Researcher: The target is a phosphohydrolase from Alphaproteobacteria: MDETQHKRPVPAAGVICFRGDDVLLIRRGAPPREGEWSLPGGRIEWGERAADAALRELREETGCEGEIVGLVDVVDGLLGERHYLLVDYAVRWTSGVPTAGDDAREARFAAPAELAGLGLWSETLRVIEAARALMR

The starting binder is an antibody Fv: VH: QVQLVQSGAEVKKPGSSVKVSCKASGYLPKHYSINWVRQAPGQGLEWMGEIEMKDGDTYYNEKFKAKATITADKSTSTAYMELSSLRSEDTAVYYCARGYTDEDYTLAYWGQGTTVTVSS VL: DIQMTQSPSSLSASVGDRVTITCRASQDINNLLNWYQQKPGKAPKLLIYYATTLQSGVPSRFSGSGSGTDFTFTISSLQPEDIATYFCQQTFGDPSTFGGGTKVEIK

Structure prediction before any mutation:
Amino acid sequence: MDETQHKRPVPAAGVICFRGDDVLLIRRGAPPREGEWSLPGGRIEWGERAADAALRELREETGCEGEIVGLVDVVDGLLGERHYLLVDYAVRWTSGVPTAGDDAREARFAAPAELAGLGLWSETLRVIEAARALMR
Amino acid sequence: QVQLVQSGAEVKKPGSSVKVSCKASGYLPKHYSINWVRQAPGQGLEWMGEIEMKDGDTYYNEKFKAKATITADKSTSTAYMELSSLRSEDTAVYYCARGYTDEDYTLAYWGQGTTVTVSS
Amino acid sequence: DIQMTQSPSSLSASVGDRVTITCRASQDINNLLNWYQQKPGKAPKLLIYYATTLQSGVPSRFSGSGSGTDFTFTISSLQPEDIATYFCQQTFGDPSTFGGGTKVEIK
């Protein structure tokens, strides 16, 4: 059945992965926003649970594994060309050495003191701190 | 080096149809879309529609929905656009174009264009 | 549909001149505005996206500014190779739409 489609929000999962106090970040290796730092994450695929998408994206983008600690927040990403609905999870690192994958130029853990200097979106900084509170 | 290579120029009579192809090569993200853009002689650009190459989902500019049918063969990374019931006003250059990912509607990569001429 | 009103439709300037082209959207489109260059017989080439971000490999004499409804594209010092038609595009609404274009020529 043919259905006329309009632009719709894109569901995505975001990962706030901690190793101790340090948070896992990726740096984009390709446009758009080449060179920008962000949290690992990506589109939730059809039939995939959001938490499973979060762990899959963590693995694909960084080579790391982790355990879901909890849901942090749902964030509307109105930056760039799409409206995305980002379901952010707090994740405890369990294994893997950060290795840039797919479109990433760099993947690494960042200490809390570094975060202010990386140009992160204010919502990213907010959800990192909210996630940190869940990690107790 | 992302490339989009389109099929060659076409000369058609009114009432006929034409199918233009666009083969993508180089880096192809997991999800990407091929967009179709029309440019009539001496005129600006009009977005016609797009197809998401993994899932086959299509989105059309309502203006062109009855005129154009967009399809894909993902095994060959090739998108197609068929224009039906051609009229002289369908004479234009038809471009395919691609964003960086399917999350990006900025048209960073363009095919060379396919000129379709409709004349009696 | 969102209308993009681009002006001027054409202009002539000398090498080294500052060139300014504007696009006005019929509604607020945030920063979802791109600029393209098209030389005769060639496909458009992306220069600027998200209103202000320069595409990789594009010379720094090109810049963009604005948000909301009013956007400006600037060539700080026109070069002979900049002879082209320039188009804006909004990607906020469905369908995406382009401005009418600005043909830039050297005097």

What is the site like?

Modeller: It is mostly loops, including Gln5 to Lys7, Pro31 and Pro32, Glu45 and Trp46, and Gly80 to Arg82. Strands contribute Arg28, Arg43 and Tyr84, and a helix adds Arg56, Glu57 and Glu60. Numbering is sequential along each chain; binder residues are marked VH or VL, and unmarked ones are the target's. All structures and effects on binding here are computed, not measured. Each mutant is compared with the baseline, the best design so far.

Researcher: The starting design has no reliable placement on the target, so its contacts are unknown. Could VL Tyr49Ala + VL Gly93Leu, in the framework and CDR-L3, give it a tighter hold?

Modeller: No, a looser hold is predicted. The placement stays uncertain, so no contact explains the loss.

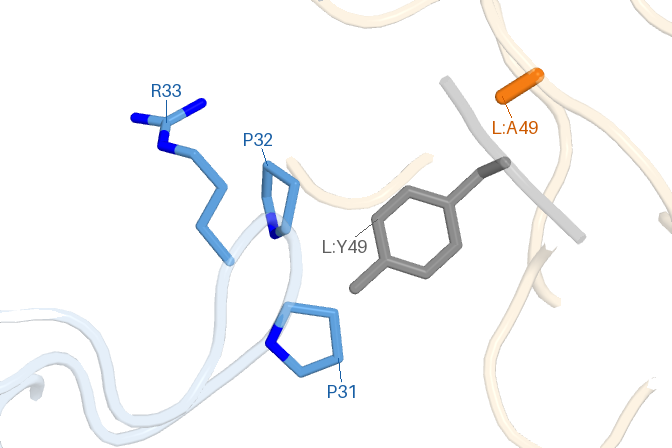
VL Tyr49Ala near target Pro31, Pro32 and Arg33, with the old side chain gray, the new one orange and target residues blue. Here and below, any dashes link polar atoms that lie close in one sampled model; some don't hold up in repeat predictions, and the text doesn't count them.

Researcher: How does VH Tyr27Asp + VH Asp102Gly, in CDR-H1 and CDR-H3, look for binding?

Modeller: Unremarkable, with predicted binding about unchanged. Neither new residue keeps a consistent contact with the target.

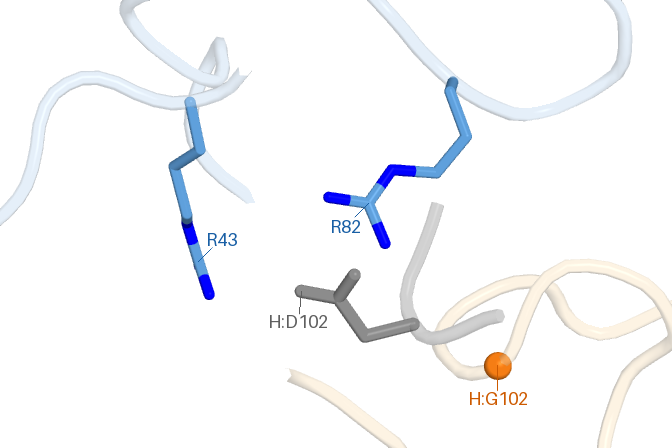
VH Asp102Gly with target Arg43 and Arg82.

Researcher: What does VH Tyr27His + VH His31Met, both in CDR-H1, do to binding?

Modeller: It weakens predicted binding. The pair swaps out two rings that can form hydrogen bonds, but without a trustworthy pose I cannot trace the cause.

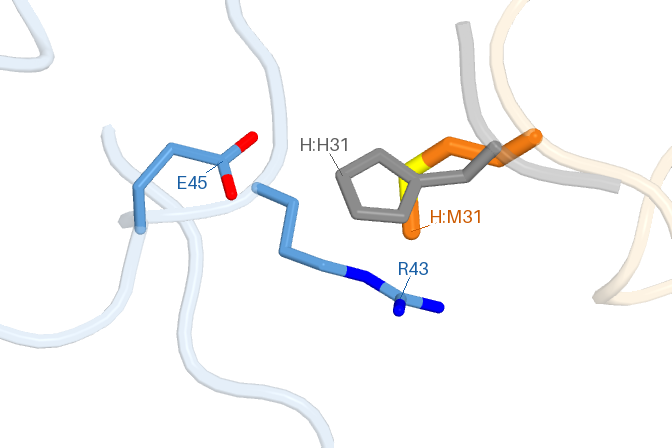
VH His31Met with target Arg43 and Glu45.

Researcher: Tell me whether the VH Tyr27Asp + VL Gly93Tyr mutant gains or loses affinity.

Modeller: It is predicted to lose affinity, again with no settled pose. Both mutants that enlarge VL Gly93 do worse, which may mean bulk is unwelcome there, though each carries a second edit.

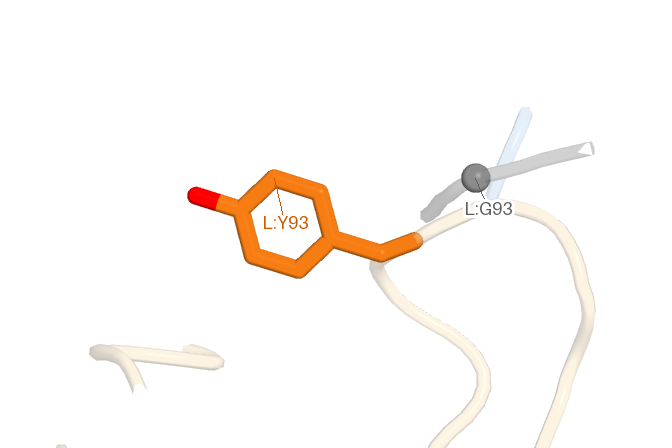
VL Gly93Tyr, with no target residue close enough to draw.

Researcher: Rate VL Tyr49Pro + VL Ser56Ile, just before and within CDR-L2: helps, hurts, or neutral?

Modeller: It hurts predicted binding, and the contacts remain unknown. Both mutants lacking VL Tyr49 do worse, so its ring may be useful, but neither isolates it.

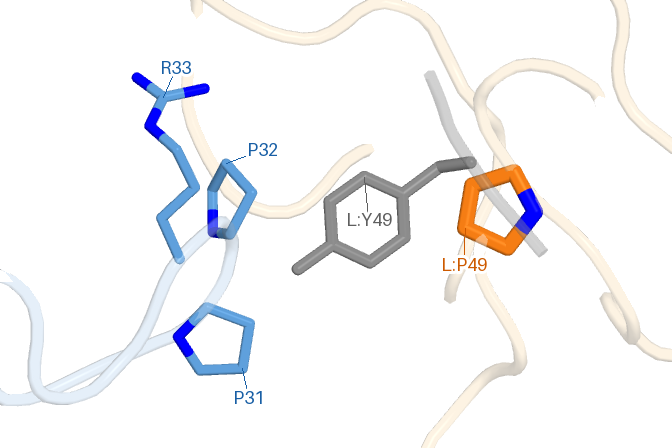
VL Tyr49Pro with target Pro31, Pro32 and Arg33.

Researcher: Does VL Ser56Asp alone weaken or strengthen the association?

Modeller: It does neither in the prediction. The added negative charge leaves the placement unresolved.

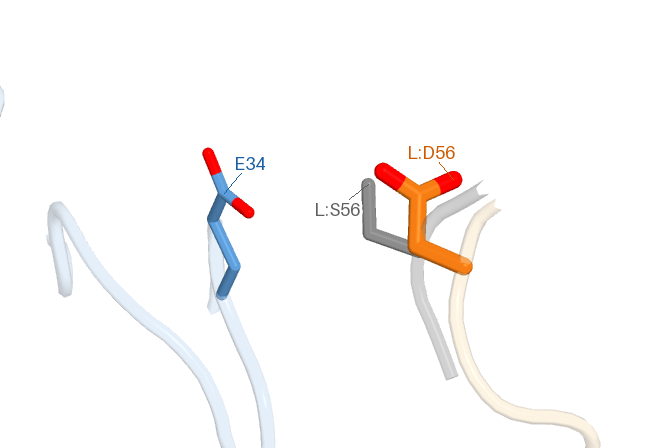
VL Ser56Asp with target Glu34.

Researcher: Could VH Asp55Glu + VL Tyr50Asn, in CDR-H2 and CDR-L2, tighten the hold?

Modeller: No, the modelled hold stays similar. Lengthening one side chain and shrinking the other still gives no dependable pose.

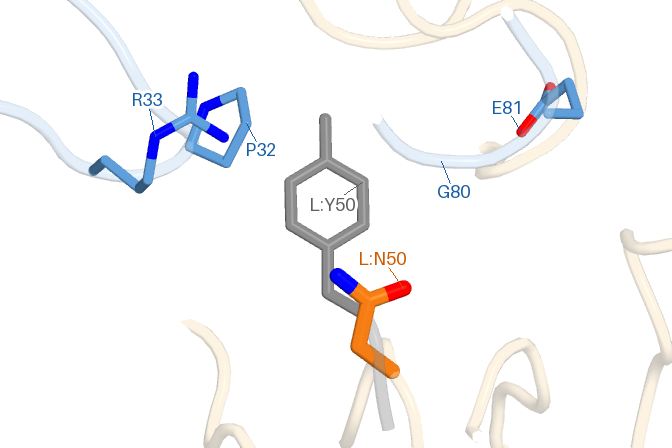
VL Tyr50Asn with target Pro32, Arg33, Gly80 and Glu81.

Researcher: How does VH Tyr59Glu + VH Thr106Lys, in CDR-H2 and CDR-H3, look?

Modeller: Poor; computed binding deteriorates. With the placement unclear, I cannot blame either new charge. The starting design remains the baseline.

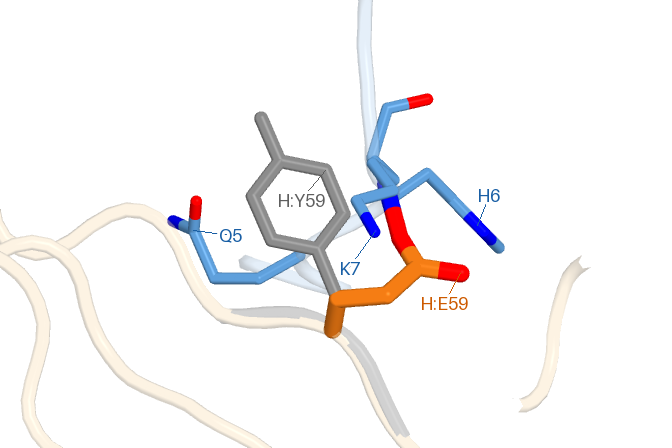
VH Tyr59Glu near target Gln5, His6 and Lys7, with the old binder laid onto the new pose.

Researcher: What does VH Tyr59Arg do to binding?

Modeller: It strengthens predicted binding and becomes the baseline. The binder now has a credible pose, with VH Arg59 lying against Gln5, His6 and Lys7. Its long, flexible side chain probably suits this polar stretch. Simple charge pairing is an unlikely reason, since Lys7 is also positive.

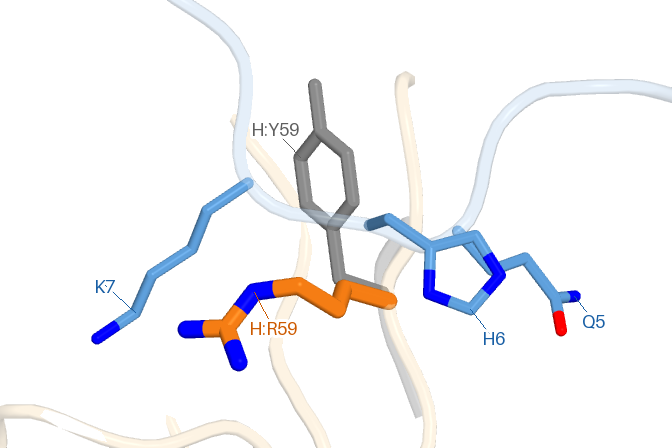
VH Tyr59Arg with target Gln5, His6 and Lys7.

Researcher: In CDR-H3, VH Glu103 forms a salt bridge with Arg28 and rests against Tyr84. Tell me whether VH Glu103Met gains or loses affinity.

Modeller: It gains predicted affinity and is carried forward. VH Met103 packs against Pro32 and Glu81, while VH Asp102 gives up a backbone hydrogen bond to Arg82 and meets Tyr84. A flexible nonpolar side chain plausibly suits the proline, and one fewer acid in this loop may ease repulsion near Glu81. Together these could outweigh the lost salt bridge.

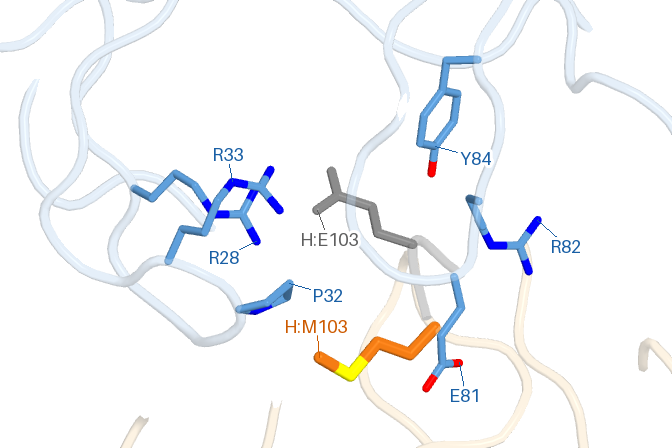
VH Glu103Met with target Arg28, Pro32, Glu81 and Tyr84.

Researcher: VH Arg59 now leans on Lys7, close to its like charge, and VH Tyr100 in CDR-H3 sits against Pro31. Rate VH Arg59Tyr + VH Tyr100Phe: helps, hurts, or neutral?

Modeller: It hurts predicted binding, so the baseline stays. VH Tyr59 touches His6, and VH Phe100 reaches both prolines. VH Asp102 gains a salt bridge with Arg43, but VH Met103 leaves Pro32, and VH Asp104 trades its backbone hydrogen bond to Glu81 for an approach between like charges. Undoing the earlier arginine gain may contribute, though the two edits cannot be separated here.

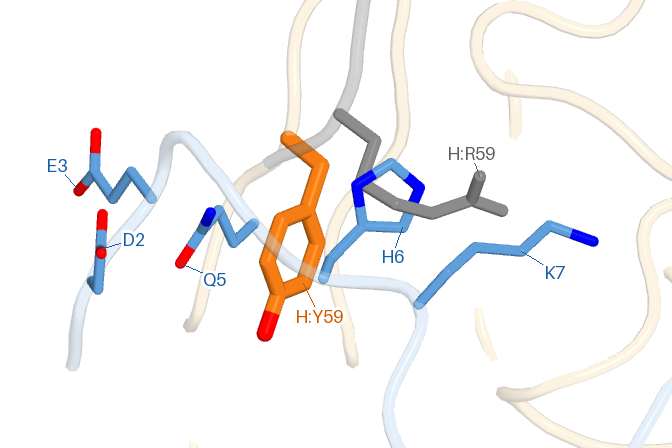
VH Arg59Tyr with target Gln5, His6 and Lys7.

Researcher: In the baseline, VH Asp104 makes that backbone bond to Glu81 and a salt bridge with Arg82. Does VH Asp104Gly weaken or strengthen the association?

Modeller: Neither, according to the model, and it is not kept. The glycine only grazes those two residues, while VL Tyr50 comes to rest on Glu81, perhaps offsetting the lost bonds.

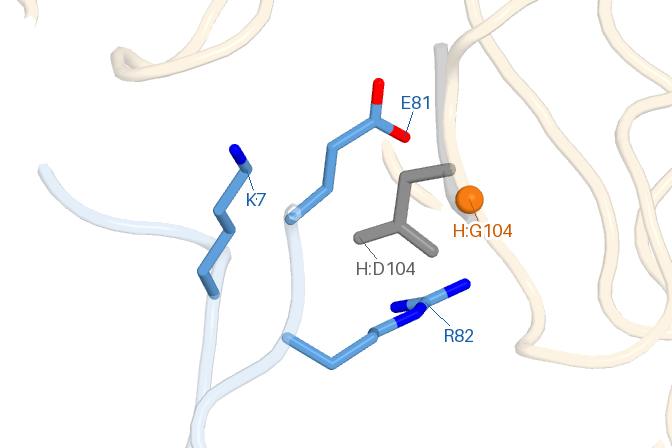
VH Asp104Gly with target Lys7, Glu81 and Arg82.

Researcher: Neither VH Asp55 nor VL Asn30, in CDR-L1, has a lasting target contact. Could VH Asp55Tyr + VL Asn30Arg give a tighter hold?

Modeller: Yes, a tighter hold is predicted, making this the baseline. VH Tyr55 hydrogen-bonds to Glu45 and the backbone of Trp46, and packs against that tryptophan. VL Arg30 touches Leu79. The pose shifts, with VH Asp102 pairing with Arg43 and VH Met103 moving from Pro32 to Val10 and Arg82. Longer side chains seem to reach surface the short ones missed, but the credit belongs to the pair.

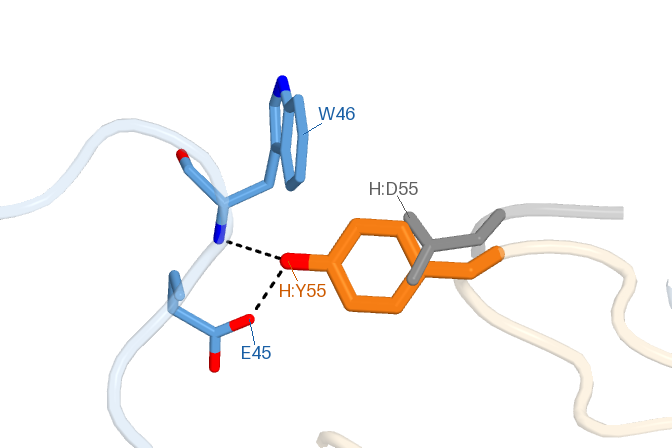
VH Asp55Tyr with target Glu45 and Trp46.

Researcher: In this pose VH Asp104 only brushes Pro32 and Arg82. How does VH Asp104Gly look now?

Modeller: Very poor; predicted binding deteriorates sharply. The glycine makes a backbone hydrogen bond to Glu81, but the binder shifts. VH Tyr27 loses its hydrogen bond to target Asp103, and VH His31 loses those to Arg43 and Glu45. VH Glu50 gains a salt bridge with Arg82, while VH Lys54 nears the similarly charged Arg56. The cost probably lies in these distant changes, which could explain why the same edit was harmless before.

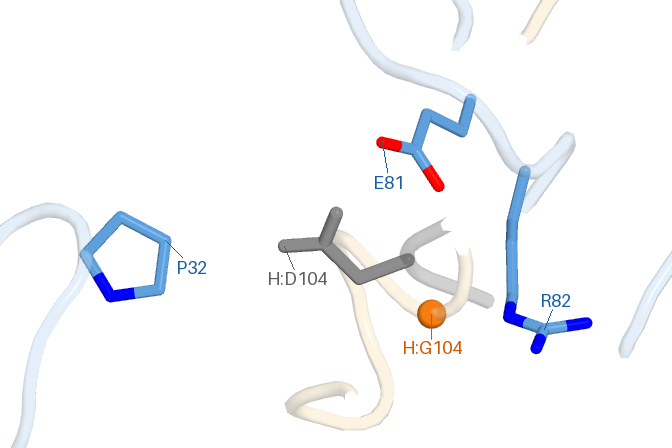
VH Asp104Gly with target Pro32, Glu81 and Arg82.

Researcher: Next to VH Asp104, VH Tyr105 packs against Glu81. What does VH Asp104Gly + VH Tyr105Gln do to binding?

Modeller: It strengthens predicted binding, and both edits join the baseline. Each new residue forms a backbone hydrogen bond to Glu81. The pose shifts, and VH Asp102 leaves Arg43 to form a salt bridge with Arg28, hydrogen-bond to Tyr84 and touch Pro32. Since glycine alone does far worse, the glutamine makes the difference in its presence, perhaps because a slimmer neighbour lets the loop settle around Glu81. Glutamine alone is untested.

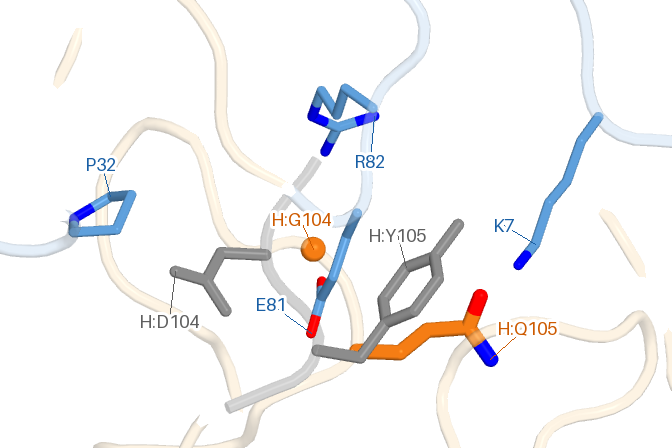
VH Asp104Gly + VH Tyr105Gln with target Lys7, Pro32, Glu81 and Arg82.

Researcher: VH Ser33, in CDR-H1, has no regular contact with the target. Tell me whether VH Ser33Asn gains or loses affinity.

Modeller: It loses a great deal of predicted affinity and is dropped. The asparagine hardly reaches Arg82, while VH Tyr55 loses its packing and hydrogen bond with Trp46, and VH Asp102 comes off Pro32. The larger side chain may disturb the neighbouring loops.

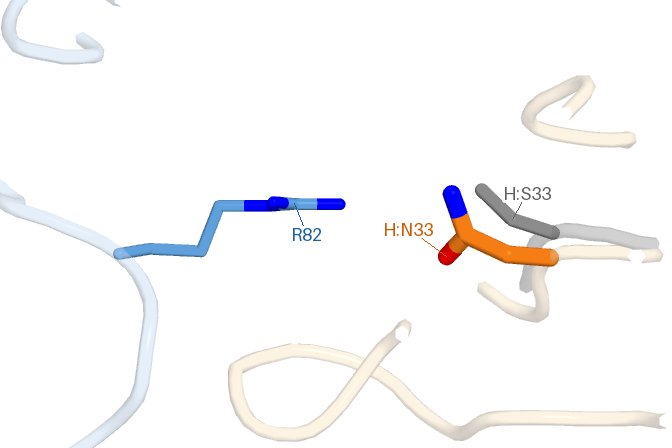
VH Ser33Asn near target Arg82, with the old binder laid onto the new pose.

Researcher: Which design is best overall?

Modeller: The one carrying VH Asp55Tyr + VH Tyr59Arg + VH Glu103Met + VH Asp104Gly + VH Tyr105Gln + VL Asn30Arg. Its interface is modelled with confidence, and its predicted binding is far better than at the start. Its sequence is: VH: QVQLVQSGAEVKKPGSSVKVSCKASGYLPKHYSINWVRQAPGQGLEWMGEIEMKYGDTRYNEKFKAKATITADKSTSTAYMELSSLRSEDTAVYYCARGYTDMGQTLAYWGQGTTVTVSS VL: DIQMTQSPSSLSASVGDRVTITCRASQDIRNLLNWYQQKPGKAPKLLIYYATTLQSGVPSRFSGSGSGTDFTFTISSLQPEDIATYFCQQTFGDPSTFGGGTKVEIK

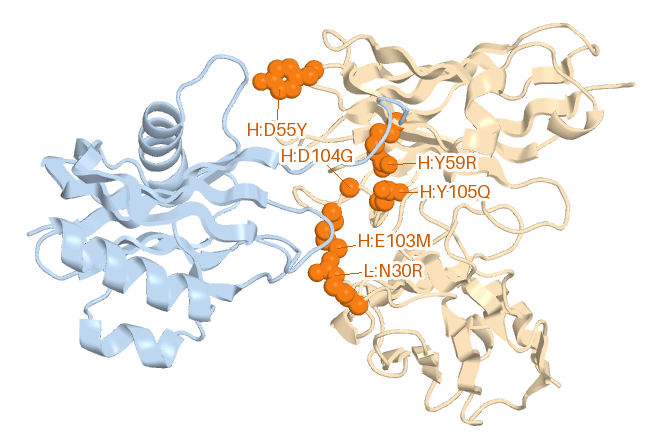
The whole final complex, with the target pale blue, the binder pale orange and side chains that differ from the start as orange spheres.

Researcher: What does this target want from a binder?

Modeller: The predictions favor a CDR-H3 that surrounds Glu81 with hydrogen bonds from the backbone of VH Gly104, Gln105 and Thr106, supported by VL Tyr50 and Thr91. Pro31 and Pro32 suit nonpolar or aromatic partners: VH Met103, VH Tyr100, VL Tyr49 and VL Tyr50. An acid at VH 102 pairs with Arg28 and Tyr84.

Around that centre, they favor tyrosine at VH 55 for Glu45 and Trp46, together with arginine at VL 30, which ends up bonding to the backbone of Leu78 and Gly80. Arginine at VH 59 lies along Gln5 to Lys7, and the backbone of VL Thr91 to Gly93 also holds Lys7. Positive side chains at VH 30, 54 and 65 meet target glutamates, while VH Tyr27 and His31 bond to target Asp103 and Glu45, respectively.

The predictions argue against glutamate at VH 103, asparagine in place of the small VH Ser33, and glycine at VH 104 without glutamine at VH 105 in the later pose. More tentatively, they discourage removing VL Tyr49 or enlarging VL Gly93.